An arginine, next in sequence to a tyrosine, sits where both chains of an antibody Fv meet this target, an anti-sigma factor antagonist from an Acidobacteriota bacterium. Every structure and every verdict on binding here comes from computation, not experiment.

Target sequence: MTPRPGAGRDFELTDIAVTEERDHDVLVLLPAGSLDSGNVHKFESIVMAHVNNGERRLIVDFSGLNFVSSAGLRVFIIAARALQARMGQIILCSMKNHVEDVFRVSGIYRVITIKESRAAALAALAALA

Starting antibody: VH: QVQLVESGPGRVKPSQTLSLTCTVSGDSLSSENVSWNWIRQPAGKELEWIGRIDKDGKTLYNPSLKSRVTISVDRSKNEFSLTLNSVTAADTAVYFCGRGAGWSKLDYWGQGTLVTVSS VL: AIQMTQSPSTLSASVGDRVTITCRASQDLILGVAWYQQKPGKAPKLLIYDTSKLQSGVPTRFSGSGSGTEFTLTISSLQPDDFASYYCQQSEGPSTFGRGTKVEIK

A model of the two together, with the target as the first chain:
């Protein structure tokens, strides 16, 4: 795919594709691509719409994410706070090593459980009940 | 009921290695969503975070100390340890262990142990 | 590492006064800050976590606020037990403490 020509290429990096799946009462979100300052607001809107509509148990499956910037971390903190207030949970899973390192260095694992796979994340949600 | 207790020698000679152990009761080193921390405070001075270790054995260290510090766990004894190499008088301080949990908090601290570096 | 600039370094106050202590982070924080009280010869005691959440057993005269880079600890009506040193802490990456504020009588 050829890059788009013209001035302001930096202003065109905004979209993130999010697939949604359901396993009983658990909503699984599968963002794809990169999560950065240019698209974090879109992803935040998607996640928070679900939380505000009553979803209580969320998994975010990172298998399609190749990069997460520090700006991208805040959406997960906002969601975790909102779910905690509603007696819900969010678990993250399936991170590539370099993505997981960002979350570990930031200290987010003290707030949000991170698991190696979706199966492990589902088991952890069941244990938190 | 979580309790943390520091133990180790009170005096270390310059250029030698400082070693401390924190014994944890009322919680497990394998607990989800916690970190196990070392903090120090020279007399009359500010708190300085040394580093942490999580349930998976992953560590993070203060950059100013990273070349000299190691934190490790002994799960069979429910203890975690600090090793600081090549000490000088500047390493004289009260050393605390602490449990880091949730939203930016060290909710349980040991009582602290004074380590003096002198010949 | 993220620096925490705490002010004032010393604060003289009377029982009943409203006391405000400030910490400024060198960059925006997403995990908030914690506030600790420390008396001579003792370990620090957690007062506030996640910027504004009161730790269990801590009197309601203590409160925290802030976001981004600016955070405050407030004691609404200072009591004799509150003369101590106070520290803020951030825990995003390598953790850092503010240099402390000593709250003294008079």
């Amino acid at each position: 795919m050829t890059p788009r020509p013209g001035a302001g290429r930096d202003f065109e990096l905004t979209d993130i594709a999010v697939t949604e799946e359901r396993d009983h009462d658990v909503l699984v979100l599968l963002p794809a691509g990169s999560l950065d300052s240019g698209n974090v607001h879109k992803f935040e809107s998607i996640v928070m719409a679900h939380v505000n509509n009553g979803e209580r148990r969320l998994i975010v499956d990172f298998s399609g994410l190749n990069f997460v910037s520090s700006a991208g971390l805040r959406v997960f903190i906002i969601a975790a706070r909102a779910l905690q207030a509603r007696m819900g949970q969010i678990i993250l899973c399936s991170m590539k090593n370099h993505v997981e390192d960002v979350f570990r260095v930031s200290g987010i694992y003290r707030v949000i459980t991170i698991k190696e796979s979706r199966a492990a994340a589902l088991a952890a949600l069941a244990a938190l009940a | 009921q979580v309790q943390l207790v520091e133990s180790g020698p009170g005096r270390v000679k310059p250029s030698q290695t400082l070693s401390l152990t924190c014994t944890v009761s009322g919680d497990s080193l394998s607990s989800e969503n916690v970190s196990w921390n070392w903090i120090r405070q020279p007399a009359g001075k500010e708190l300085e975070w040394i580093g942490r270790i999580d349930k998976d054995g992953k560590t993070l260290y203060n950059p100013s100390l990273k070349s000299r510090v190691t934190i490790s766990v002994d799960r069979s004894k429910n203890e975690f340890s600090l090793t600081l190499n090549s000490v000088t008088a500047a390493d004289t301080a009260v050393y605390f262990c602490g449990r880091g949990a949730g939203w930016s908090k060290l909710d349980y601290w040991g009582q602290g142990t004074l380590v003096t570096v002198s010949s | 590492a993220i620096q925490m600039t705490q002010s004032p370094s010393t604060l003289s106050a009377s029982v009943g006064d409203r006391v405000t202590i400030t910490c400024r982070a060198s960059q925006d924080l997403i995990l908030g800050v914690a506030w600790y009280q420390q008396k001579p010869g003792k370990a620090p005691k957690l007062l506030i976590y996640d910027t504004s959440k009161l730790q269990s057993g801590v009197p309601t005269r203590f409160s925290g606020s802030g976001s981004g880079t600016e955070f405050t600890l407030t004691i609404s009506s200072l009591q004799p037990d509150d003369f101590a040193s106070y520290y803020c802490q951030q825990s995003e990456g390598p953790s850092t403490f503010g240099r402390g504020t000593k709250v003294e009588i008079k």

Antibody residues are marked HC (heavy chain) or LC (light chain) and numbered sequentially along each chain; unmarked residues are the target's. The arginine is R110, and its neighbour is Y109.

What happens when HC G102D puts an acid into CDR-H3? The change is predicted to impair binding. The glycine makes a backbone-to-backbone hydrogen bond with R110, whereas the mutant cannot be placed reliably on the target. There may be no room for a side chain here, even one of complementary charge.

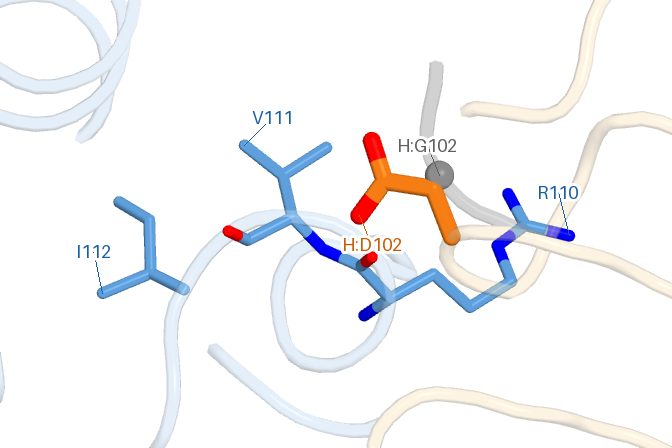
HC G102D laid onto the earlier pose, with the old residue gray, the new orange, and target R110, V111 and I112 blue. In every panel, a dashed line is a polar contact in that particular model; the text follows the consensus of the predictions, so the two can differ.

Does LC L31I, exchanging isomers in CDR-L1, make a difference? It scores below the starting design. Leucine rests against I77 and G107, and with isoleucine no dependable pose emerges. Branching closer to the backbone may fit this spot poorly.

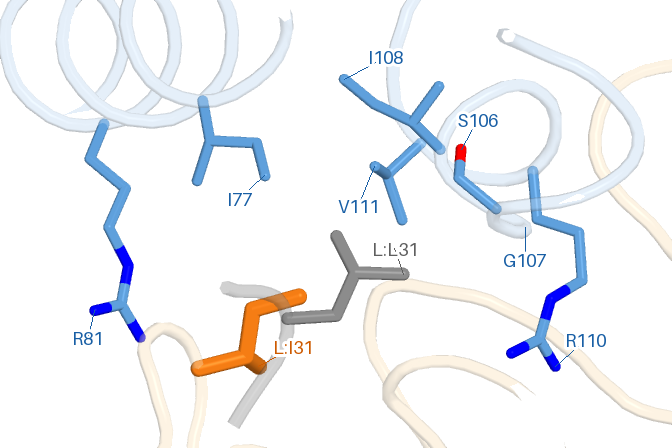
LC L31I, with target residues including I77, G107 and V111.

How does HC K58Y fare in CDR-H2? The modelled interaction gets weaker. Lysine lies along R104, while the tyrosine mutant's placement is uncertain. A rigid ring is perhaps a poor substitute for a long, flexible chain.

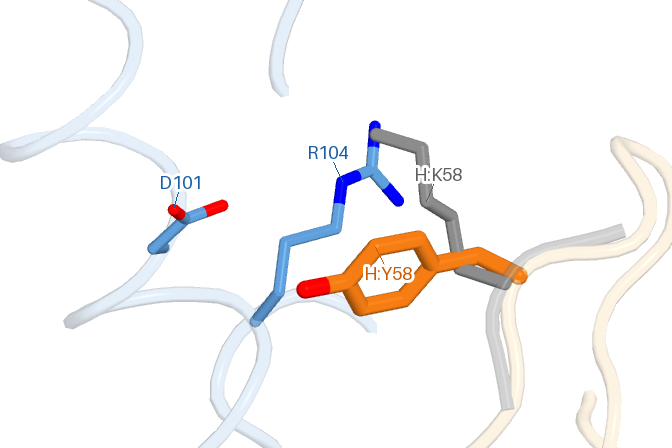
HC K58Y laid onto the earlier pose, with target D101 and R104.

And if HC K58G removes that side chain altogether? This comes out behind in the prediction. Glycine has nothing to lay against R104, and the complex is again poorly defined. Both changes remove a positive charge near an arginine, so lysine's fit seems to outweigh any repulsion.

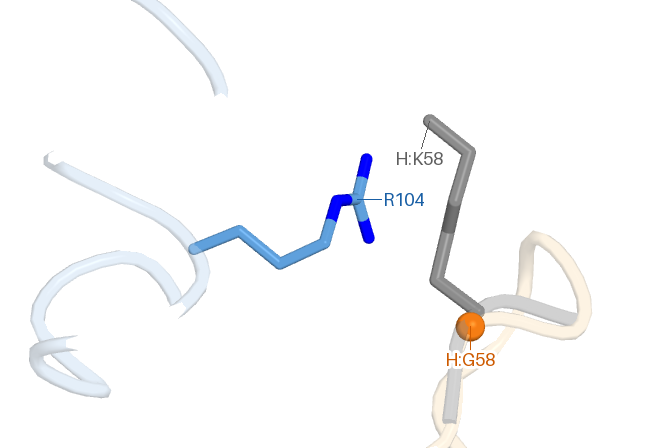
HC K58G beside target R104.

What does LC G32S do in CDR-L1? It scores far above the starting design and is carried forward. Glycine and serine both only graze R81, and HC W103 loses its packing against A80, so the contacts do not explain the gain. Serine might steady the loop by limiting backbone freedom.

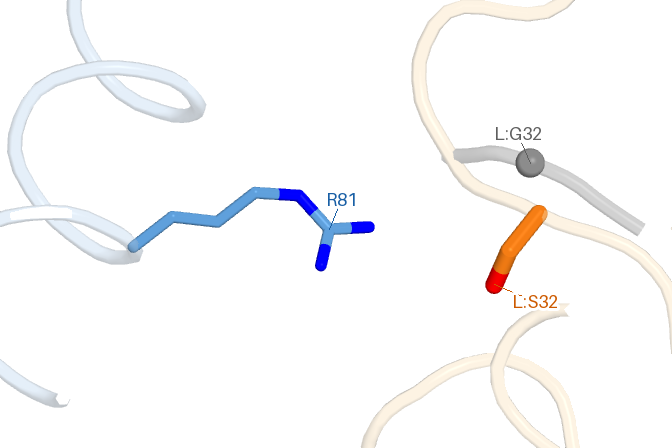
LC G32S beside target R81.

With that serine in place, what follows from HC E32Y in CDR-H1? The modelled interaction becomes much weaker than in the best design so far. Glutamate forms a salt bridge with K115, which neutral tyrosine cannot reproduce, and the mutant finds no convincing pose. The charge pair probably anchors this edge of the interface.

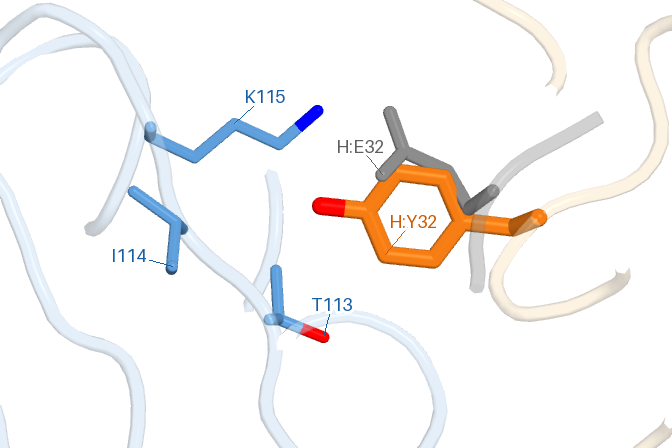
HC E32Y with target T113, I114 and K115.

Where does HC G102F, an aromatic ring in CDR-H3, leave the design? Far behind in the prediction. In the best design so far the glycine only brushes R110 and V111, and with phenylalanine the binding mode is unresolved. Since aspartate also fares poorly, the position likely needs glycine's small size or backbone flexibility.

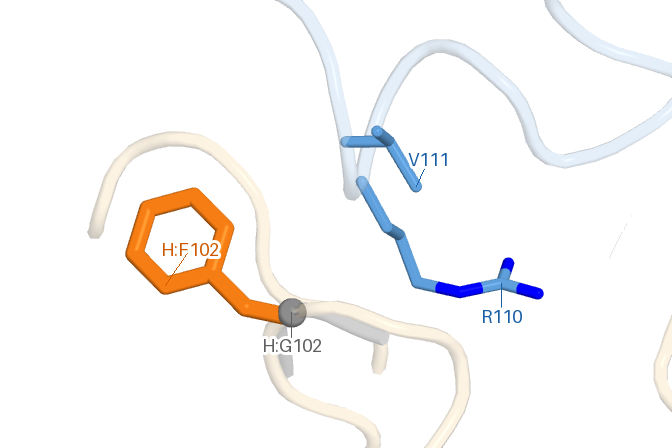
HC G102F with target R110 and V111.

What about HC K105L, further along CDR-H3? It is predicted to improve binding and joins LC G32S. Lysine has no lasting contact with the target, and leucine just reaches R110. Around that arginine, HC S35 gains packing and the HC G102 backbone gains a hydrogen bond, while the LC S91 backbone loses its own. Removing a nearby positive charge plausibly makes R110 easier to accommodate.

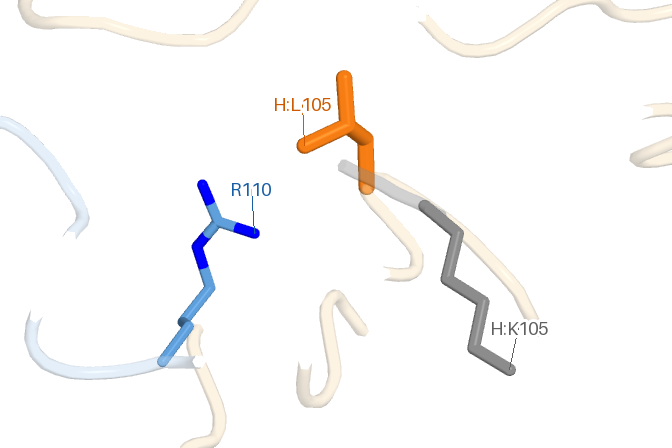
HC K105L beside target R110.

How does the design respond to HC S35D in CDR-H1? The modelled interaction gets stronger, and the change is kept. Serine simply lies against R110; aspartate forms a salt bridge with it, hydrogen bonds to Y109 and packs against both. Elsewhere, HC E32 settles against T113, LC S91 recovers its backbone bond to R110, and HC G102 gives up its newly gained one. The new charge pair is the likeliest source of the gain.

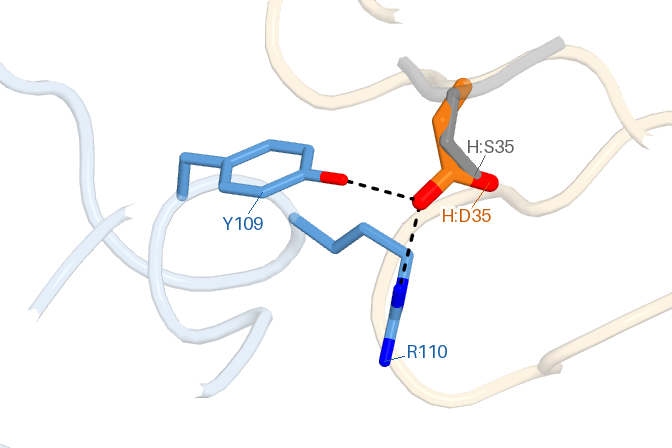
HC S35D with target Y109 and R110.

What comes of lengthening a CDR-L2 acid with LC D50E? The mutant scores below the best design so far. Either acid forms a salt bridge with R81. The LC L31 backbone also gains a hydrogen bond to R81, and the positive LC K53 is no longer close to that arginine. These shifts look favourable, leaving the decline unexplained.

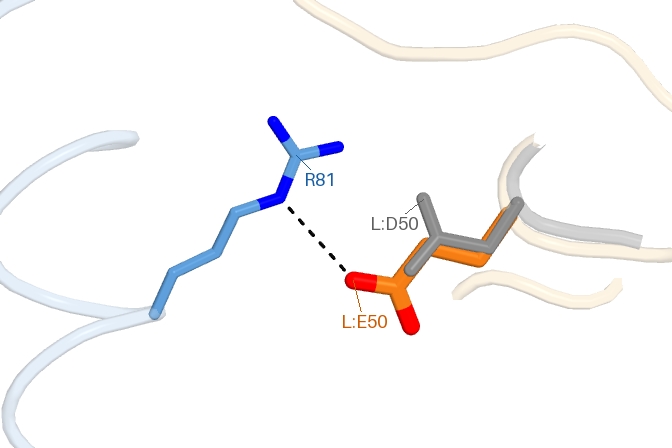
LC D50E beside target R81.

What if HC R52E reverses a charge in CDR-H2? The reversal is predicted to impair binding. Arginine sits near the like-charged R110 but hydrogen bonds to Y109 and the V105 backbone. Glutamate keeps a bond to Y109 and pairs with R110, and LC L31 picks up G107, yet the V105 bond disappears. That bond may be worth more than another acid for R110, which already has HC D35.

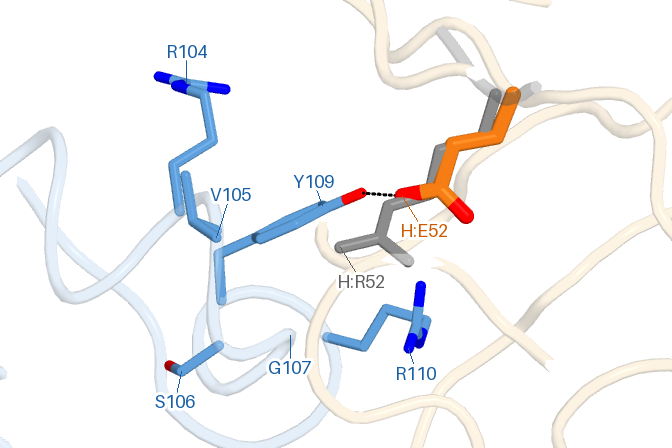
HC R52E, with target residues including V105, Y109 and R110.

How does LC L31M compare with the best design so far? The prediction is essentially level, and leucine stays. Both side chains pack against I77, and methionine also reaches V111 without evident benefit. Taken with the isoleucine result, this suggests a preference for hydrophobic chains that do not branch at the beta carbon.

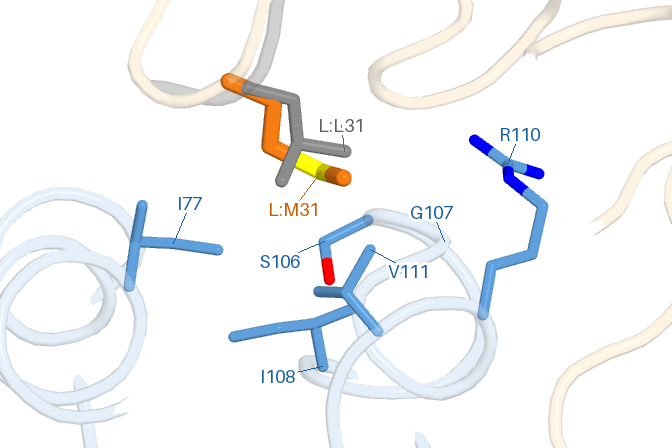
LC L31M, with target residues including I77 and V111.

What is the effect of HC D35P? It comes out behind in the prediction. Proline still packs against Y109 and R110 but forfeits the hydrogen bond and the salt bridge. New backbone bonds from HC G102 to R110 and from LC L31 to R81 apparently do not compensate.

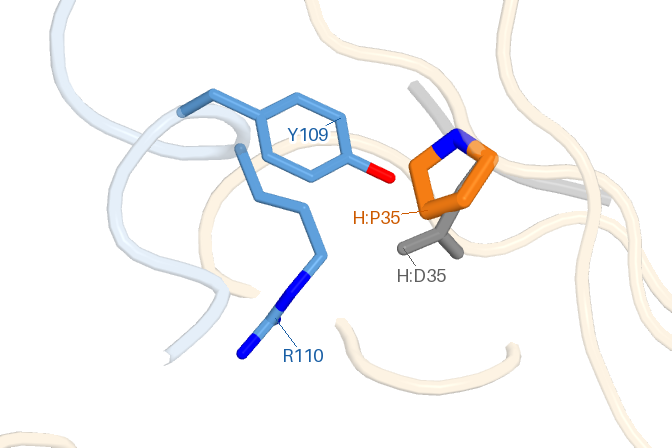
HC D35P with target Y109 and R110.

And a large ring at the same position, HC D35W? The modelled interaction weakens. Tryptophan leans on G107 and R110 without aspartate's polar contacts. HC R52 loses its bonds to V105 and Y109, and HC E32 leaves T113, although HC G102 gains a bond to R110 and LC L31 meets G107. The bulk probably disturbs its neighbours, adding to the cost of the missing charge.

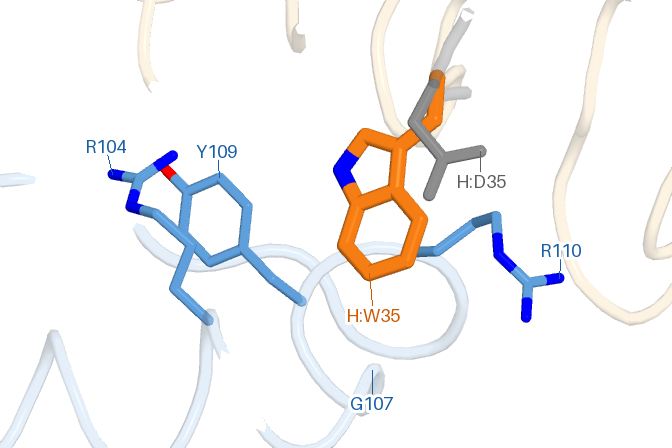
HC D35W with target R104, G107, Y109 and R110.

The best design overall combines LC G32S, HC K105L and HC S35D. It is predicted to bind far better than the starting antibody, and its interface is modelled with confidence.

Final antibody: VH: QVQLVESGPGRVKPSQTLSLTCTVSGDSLSSENVDWNWIRQPAGKELEWIGRIDKDGKTLYNPSLKSRVTISVDRSKNEFSLTLNSVTAADTAVYFCGRGAGWSLLDYWGQGTLVTVSS VL: AIQMTQSPSTLSASVGDRVTITCRASQDLILSVAWYQQKPGKAPKLLIYDTSKLQSGVPTRFSGSGSGTEFTLTISSLQPDDFASYYCQQSEGPSTFGRGTKVEIK

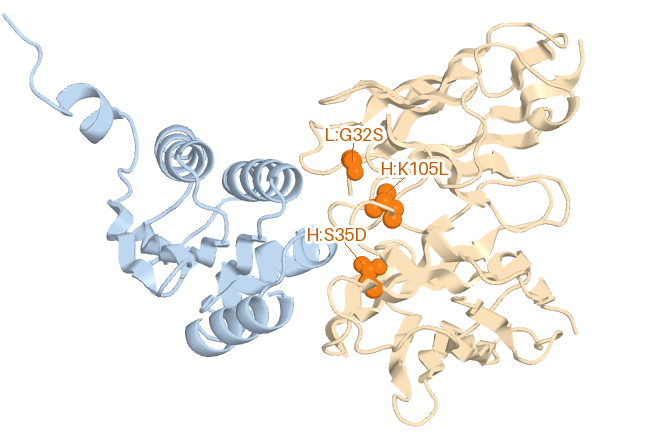
The final complex, with the target pale blue, the antibody pale orange, and side chains that differ from the start as orange spheres.

Against this basic surface, the predictions favour well-placed acids: HC D35 for R110, HC E32 for K115, and aspartate over glutamate at LC 50 for R81. They also favour leucine over lysine at HC 105, serine over glycine at LC 32, and leucine or methionine at LC 31 against I77. HC D54 and HC D56 pair with R104, and HC W103 covers I77, R81 and V111, though no mutant tests them.

Charge matching has limits, as the predictions prefer to keep HC R52, which reaches the V105 backbone, and HC K58. They argue against replacing glycine at HC 102, putting isoleucine at LC 31, or trading the acid at HC 32 or HC 35 for an uncharged ring.